User: What surface does this nanobody cover on its target, a bacterial DUF433 domain-containing protein?

Target: MAILDWSQCPAVESVPGRLGGAWVFRNTRMPVSAVFENLEAGASIEEIIEQFDITREQINAVLEFAARSLDPAHATKSSVDAHSV

Starting nanobody: QVQLVESGGGLVQAGGSLKVSCAASGRASAIKIFAWFRQAPGKEREFVSGINRDGSTYYADSVKGRFTISRDNTKNTVSLQMDSLKPEDTAVYYCAASFGDYGLGDGYDAGFYWGQGTQVTVSS

Predicted starting complex, target first:
Amino acid sequence: MAILDWSQCPAVESVPGRLGGAWVFRNTRMPVSAVFENLEAGASIEEIIEQFDITREQINAVLEFAARSLDPAHATKSSVDAHSV
Amino acid sequence: QVQLVESGGGLVQAGGSLKVSCAASGRASAIKIFAWFRQAPGKEREFVSGINRDGSTYYADSVKGRFTISRDNTKNTVSLQMDSLKPEDTAVYYCAASFGDYGLGDGYDAGFYWGQGTQVTVSS
């Protein structure tokens, strides 16, 4: 997680001066980290949607982004990674 | 989910003391941060105090030395002992909780679970 470049995720944004520059879902004040923290605590996606002002599509977008970043077939997307092989 | 229920609010004379409490249910054992916020009429909600699971405490400057936060991790409760109360402490006090262990600065009202609030009124 700490090494992900969230600027490459279209569903999220970081706005200087807002929430200390935390990554939030675009057009919201909801931190992306809160989704992962709630999932770690055992909350379902349905519970997170009910509690917070975000959609299933928004949650799925960040989960898909994180998964692609870990998949070797998708993770070798940059020329820097290809240089290392 | 987490549900938070505040109690202990009321009317107290200036210079007096009051204790507010908050009971968490649901996934309460996973809560890393409890916090108290307050909102006076016509004002924005403001941070009052917070406590991490390890017992580390944080206080707004306006309440340091007068308020004491504590938590009981076995009962999943948090309390705020308020001493030397002033009329400017009059507000609705909200319990808040998070599964994360950060976020006690500006903009902390996102990603938290919230209680319904309890009224504290300090008469002069």
């Amino acid at each position: 997680m700490a090494i992900l470049d969230w600027s490459q995720c279209p569903a999220v944004e970081s706005v200087p001066g807002r929430l200390g520059g935390a990554w939030v879902f675009r057009n919201t004040r909801m931190p992306v980290s809160a989704v992962f923290e709630n999932l770690e605590a055992g909350a379902s996606i349905e519970e997170i949607i009910e509690q917070f002002d975000i959609t299933r599509e928004q949650i799925n977008a960040v989960l898909e982004f994180a998964a692609r970043s870990l998949d070797p077939a998708h993770a070798t997307k940059s020329s820097v990674d290809a240089h290392s092989v | 989910q987490v549900q938070l229920v505040e109690s202990g609010g009321g009317l107290v004379q200036a210079g007096g003391s009051l204790k507010v409490s908050c009971a968490a249910s649901g996934r309460a054992s996973a809560i890393k941060i409890f916090a108290w916020f307050r909102q006076a009429p016509g004002k924005e909600r403001e941070f009052v105090s917070g406590i991490n699971r390890d017992g580390s405490t944080y206080y707004a400057d306006s309440v340091k030395g007068r308020f004491t936060i504590s938590r009981d991790n076995t009962k999943n409760t948090v309390s705020l002992q308020m001493d030397s109360l002033k009329p400017e402490d009059t507000a609705v006090y909200y319990c808040a909780a998070s599964f994360g262990d950060y976020g006690l600065g500006d903009g902390y009202d996102a990603g938290f679970y919230w209680g319904q609030g309890t009224q504290v009124t300090v008469s002069s």

Expert: It covers a helical patch including target E37, N38, A41, E47, Q51 and F52, along with loop residues R29, P31, G42 and A43. The nanobody's CDR3 loop supplies most of the contact, helped by CDR1 and Q1. Numbering is sequential along each chain, without an antibody scheme. All structures and binding effects here are model predictions, not experimental findings.

User: Do Y to E at position 102 and G to S at position 111 give the target a stronger partner than the starting design?

Expert: No, a weaker one is predicted, with no reliable pose. Binder Y102 originally rests against target E37, where a glutamate might be repelled. Serine also adds bulk near target P31 and A34. The starting sequence remains the working design.

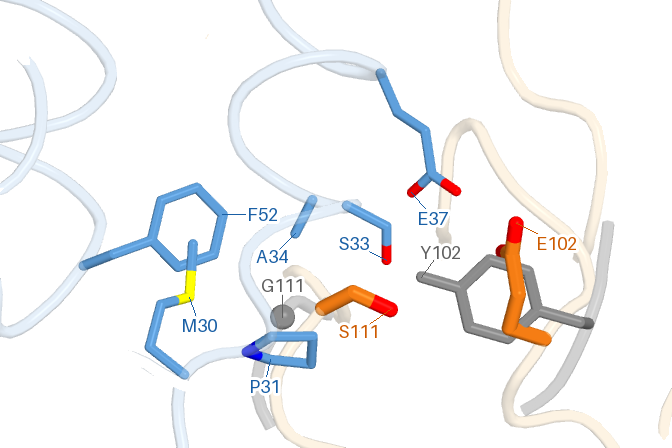
Y to E at position 102 and G to S at position 111, overlaid on the earlier pose near target P31, A34 and E37, with old side chains gray, new ones orange and target residues blue. Each close-up shows one of several predicted models, with close polar atoms joined by dashes; the discussion ignores those that don't recur across predictions.

User: Would Y to H at position 102 and A to G at position 110 tighten or loosen the grip?

Expert: Tighten it greatly, by prediction. Binder H102 lacks the tyrosine's steady contact with target E37, and G110 only grazes target L19, R29 and P31, whereas alanine sits against the latter two. These lighter contacts don't explain the gain, though glycine may let the loop settle more comfortably. Both replacements enter the working design.

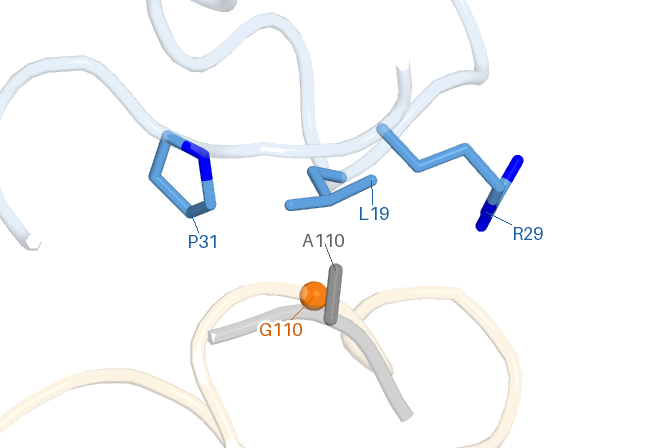
A to G at position 110, beside target L19, R29 and P31.

User: Is it a worse binder after F to E at position 99, Y to N at position 108 and G to D at position 111?

Expert: Yes, far worse in the model, which cannot place it confidently. The step removes two rings: F99, against target E37, N38 and A41, and Y108, against target L19 and P31. It also puts a charge near target F52, probably an unwelcome neighbor. The working design stays.

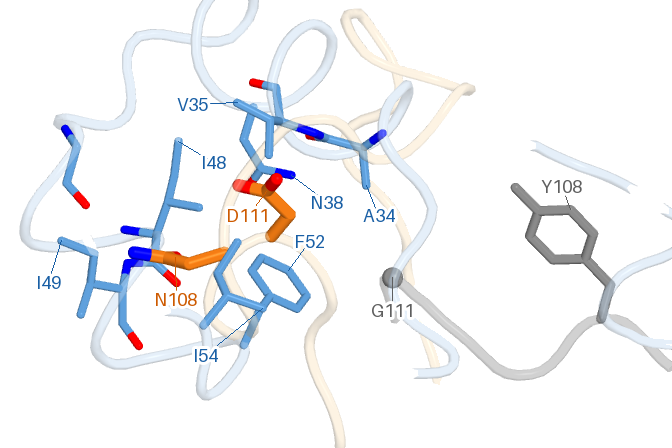
Y to N at position 108 and G to D at position 111, overlaid on the earlier pose with target A34, N38 and F52.

User: Do D to L at position 101 and G to I at position 110 make a stronger partner?

Expert: No, a much weaker one is predicted, without a dependable pose. Binder D101 has no steady contact to lose, but branched isoleucine might crowd target L19, R29 and P31, which glycine merely skims. Neither is kept.

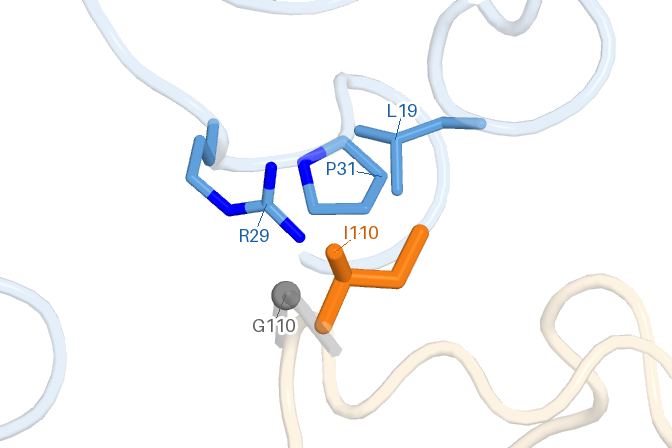
G to I at position 110, near target L19, R29 and P31.

User: Would D to G at position 101, D to G at position 109 and Y to P at position 113 tighten or loosen the grip?

Expert: Loosen it sharply, the model says, leaving the pose uncertain. Glycine cannot make D109's salt bridge to target R29. Proline lacks the ring and hydroxyl of Y113, which lies against target N38, Q51 and F52 and hydrogen-bonds to N38. All are discarded.

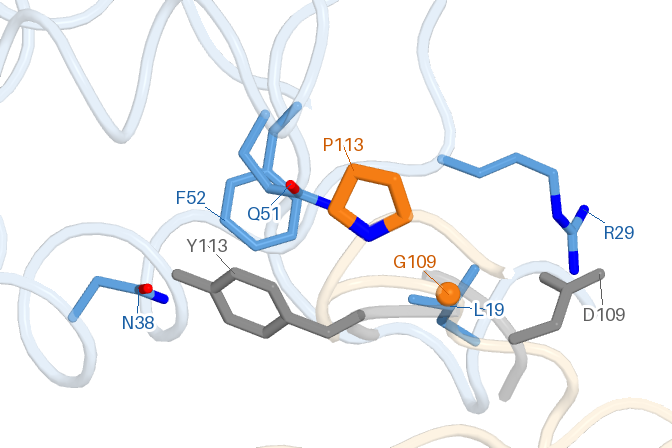
Y to P at position 113 and D to G at position 109, overlaid on the earlier pose near target R29, N38 and F52.

User: Is binding worse after S to T at position 98, F to Y at position 99 and F to L at position 112?

Expert: No, it is predicted to bind better. Binder Y99 keeps a ring against target E37, N38 and A41, adding a hydroxyl that may suit this partly polar patch. T98 still brushes target E37, and L112 target Q51 and F52. The unchanged contacts single out no cause. All three join the working design.

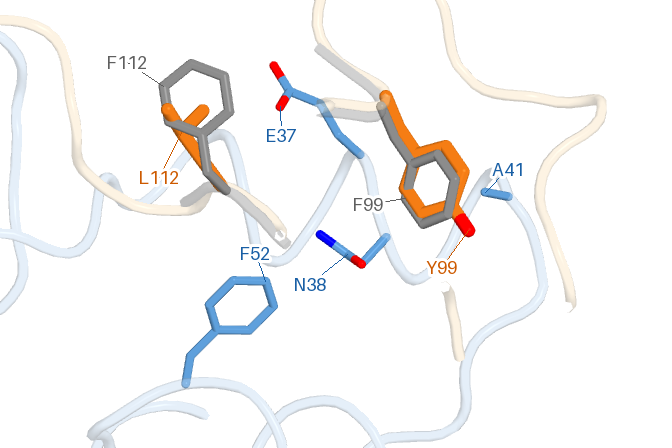
F to Y at position 99 and F to L at position 112, with target E37, N38, A41 and F52.

User: Do A to K at position 30, G to D at position 107 and Y to F at position 108 make a stronger partner?

Expert: No, a roughly equivalent one is predicted. Binder K30 leans more on target A41. D107 keeps the backbone hydrogen bond to target R29, adding a salt bridge there and hydrogen bonds to the backbone of target L19 and G20. F108 stays on target L19 but trades P31 for G20. Extra contacts need not bring a gain, and the working design stands.

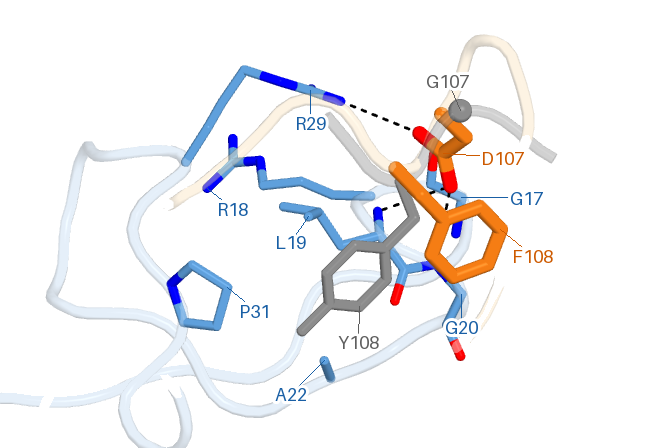
G to D at position 107 and Y to F at position 108, among target L19, G20, R29 and P31.

User: Would A to T at position 30, D to E at position 54 and G to N at position 103 tighten or loosen the grip?

Expert: Tighten it, by prediction. Binder T30 only grazes target A41, as alanine does, and positions 54 and 103 make no steady contact before or after. However, binder H102 now rests on target E37 and hydrogen-bonds to it, so the benefit may come indirectly through loop shape. All three carry forward.

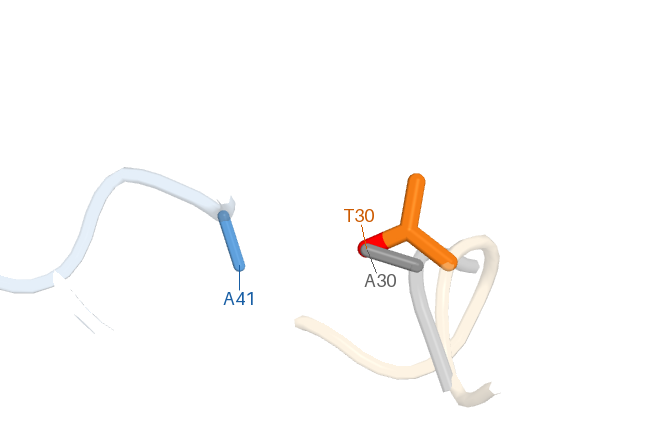
A to T at position 30, beside target A41.

User: Is binding worse after R to N at position 27, Y to L at position 99 and G to H at position 100?

Expert: Yes, predicted binding is far worse. Short, neutral N27 loses the arginine's salt bridge to target E47 and hydrogen bond to the target G42 backbone. L99 retains only target N38, and binder G107's bond to target R29 disappears. New hydrogen bonds, from H100 to target E40 and Q1 to target E50, apparently cannot compensate. None is kept.

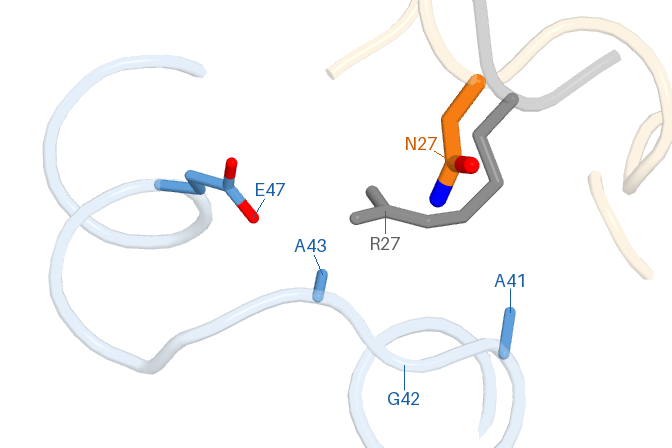
R to N at position 27, near target A41, G42, A43 and E47.

User: Do R to N at position 27 and D to S at position 109 make a stronger partner?

Expert: No, a far weaker one in the model. Both salt bridges, to target E47 and R29, vanish, although N27 hydrogen-bonds to the target A41 backbone. Binder Q1, H102 and G107 lose contacts too, suggesting that the charged pairs steady the wider interface. The working design stays.

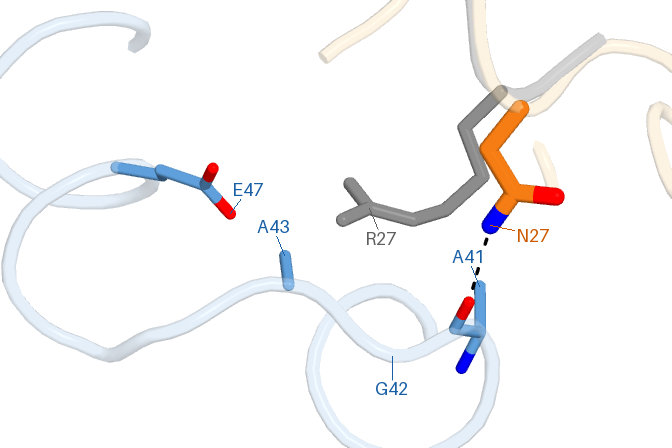
R to N at position 27, with target A41, G42, A43 and E47.

User: Would R to M at position 27, T to V at position 30 and G to R at position 100 tighten or loosen the grip?

Expert: Loosen it greatly, by prediction, with no trustworthy pose. Methionine is long but lacks the charge to pair with target E47. Valine removes a hydroxyl near target A41, and arginine adds bulk where glycine skims target E37. All are dropped.

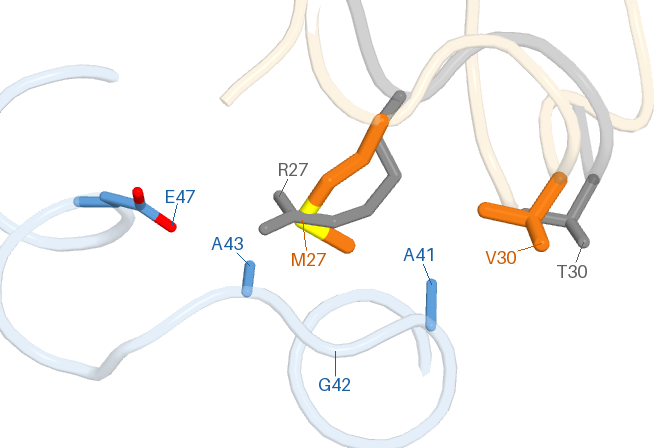
R to M at position 27 and T to V at position 30, near target A41, G42 and E47.

User: Is binding worse after Y to P at position 108, D to S at position 109 and Y to N at position 113?

Expert: Yes, far worse in the model. P108 swaps packing on target L19 and P31 for a backbone bond to target R29, while S109 loses the salt bridge. N113 hydrogen-bonds to target Q51 but leaves N38 and F52. New polar contacts elsewhere seem a poor substitute for two rings and a charge. The working design stands.

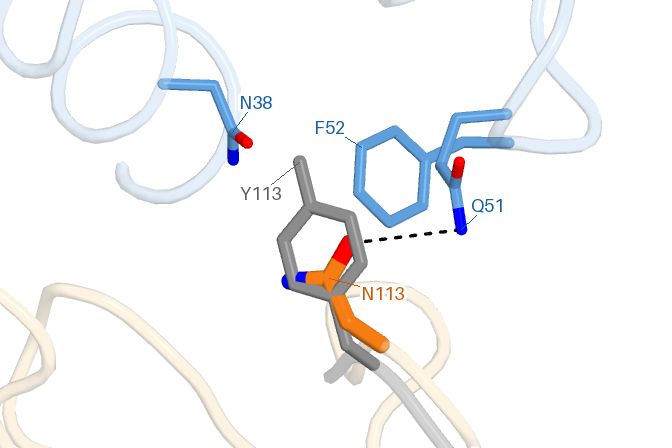
Y to N at position 113, beside target N38, Q51 and F52.

User: Do R to N at position 27, T to L at position 30 and G to Y at position 100 make a stronger partner?

Expert: No, a much weaker one is predicted, and its placement is uncertain. The charge facing target E47 is gone again, while larger side chains may crowd target A41 and E37. None carries forward.

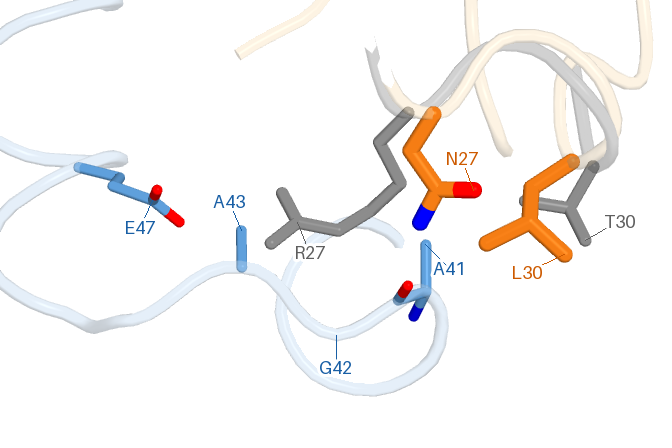
R to N at position 27 and T to L at position 30, overlaid on the earlier pose near target A41, G42 and E47.

User: Would Y to L at position 99, D to F at position 106 and Y to H at position 113 tighten or loosen the grip?

Expert: Loosen it, the model says. L99 no longer reaches target A41, and F106 brushes target G20 but no longer L19. H113 keeps the hydrogen bond to target N38 and still lies against Q51 and F52, which may limit the damage. The working design stays.

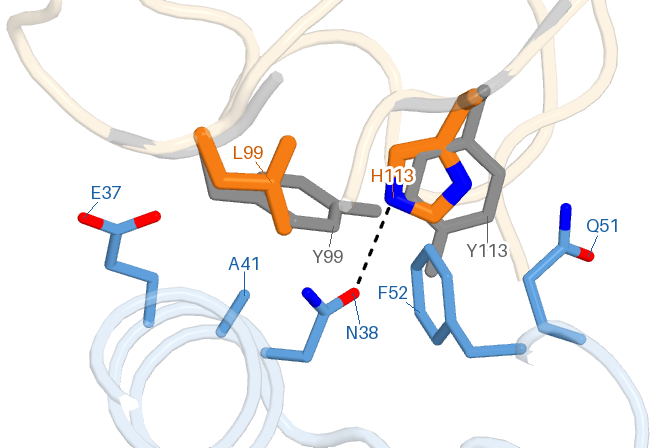
Y to H at position 113 and Y to L at position 99, with target E37, N38, A41 and F52.

User: Is binding worse after Y to N at position 99 and G to A at position 110?

Expert: Yes, it is predicted to bind worse. N99 touches target E37 and A41 and hydrogen-bonds to N38, and A110 presses more closely on target L19, R29 and P31. Yet binder H102 loses its packing on target E37, and G107 its bond to target R29, perhaps because the loop shifts. Both are dropped.

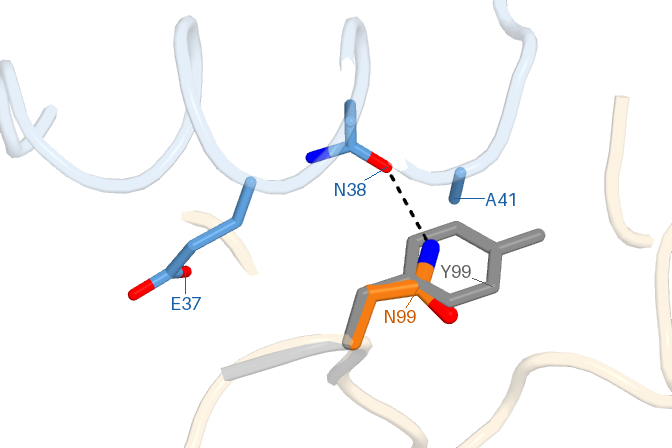
Y to N at position 99, beside target E37, N38 and A41.

User: Do D to Q at position 109 and L to I at position 112 make a stronger partner?

Expert: No, a far weaker one is predicted. I112 grazes target Q51 and F52 just as leucine does. Neutral Q109 loses the salt bridge to target R29, and binder G107's bond to that residue goes too, making the lost charge the likelier cause. Neither is kept.

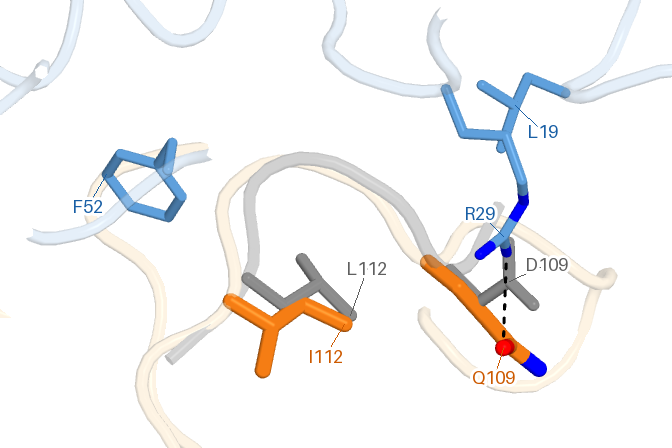
D to Q at position 109 and L to I at position 112, near target L19, R29 and F52.

User: Would D to R at position 106, G to P at position 107 and Y to S at position 113 tighten or loosen the grip?

Expert: Loosen it greatly, by prediction. R106 leaves target L19 and G20, and P107 loses the backbone bond to target R29. Small S113 hydrogen-bonds to target Q51 but no longer covers N38 or F52. The working design stands.

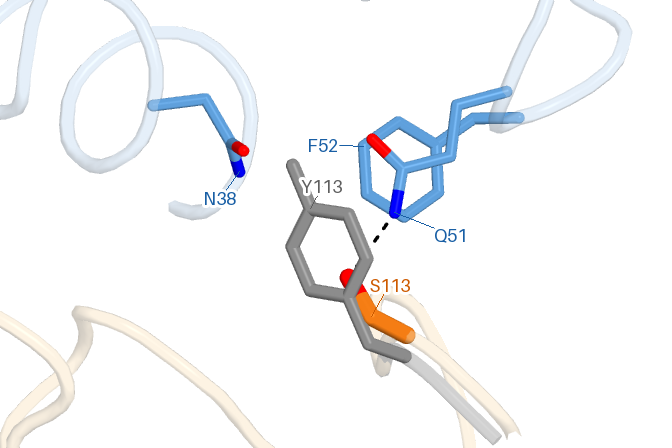
Y to S at position 113, with target N38, Q51 and F52.

User: Is binding worse after Y to F at position 99 and H to Y at position 102?

Expert: Yes, worse in the model. F99 touches the same target residues as tyrosine, but Y102 only skims target S33 and E37, losing histidine's hydrogen bond to E37. That points toward position 102, though the step does not isolate it. Both are discarded.

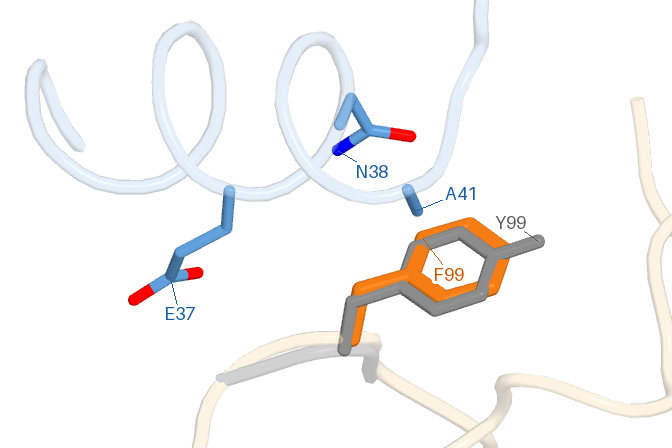
Y to F at position 99, beside target E37, N38 and A41.

User: Do Y to R at position 99, G to N at position 110 and Y to V at position 113 make a stronger partner?

Expert: No, a much weaker one is predicted, with no convincing pose. Both rings flanking target N38 are removed, and asparagine may crowd target R29 and P31. None is kept.

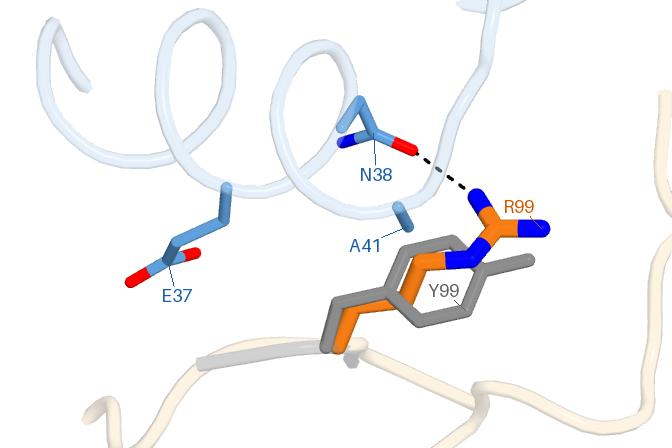
Y to R at position 99, near target E37, N38 and A41.

User: Which design comes out best overall?

Expert: The working design from step eight, with a confidently modelled interface and far better predicted binding than the start. Its replacements leave T30, E54, T98, Y99, H102, N103, G110 and L112.

Its sequence: QVQLVESGGGLVQAGGSLKVSCAASGRASTIKIFAWFRQAPGKEREFVSGINREGSTYYADSVKGRFTISRDNTKNTVSLQMDSLKPEDTAVYYCAATYGDHNLGDGYDGGLYWGQGTQVTVSS

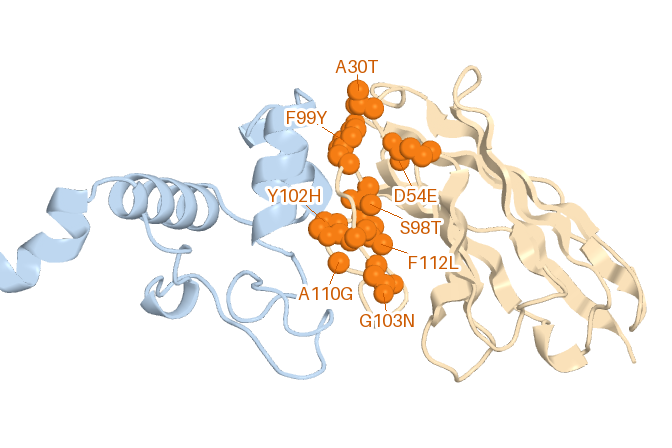
The whole final complex, with the target pale blue, the binder pale orange and side chains that differ from the start as orange spheres.

User: What does this target want from a binder?

Expert: The predictions favor two charge pairs, binder R27 with target E47 and binder D109 with target R29, alongside binder G107's backbone bond to R29. They favor aromatic rings at three binder positions: Y99 on target E37, N38 and A41; Y108 on target L19 and P31; and Y113 on target N38, Q51 and F52. Histidine at binder position 102 suits target E37, and glycine appears preferable at binder positions 100, 110 and 111.

Since replacements always come in groups, each preference is an inference. The predictions argue against neutralizing either charge, shrinking the rings, enlarging those three glycines or putting proline into CDR3, and against assuming that more contacts mean tighter binding.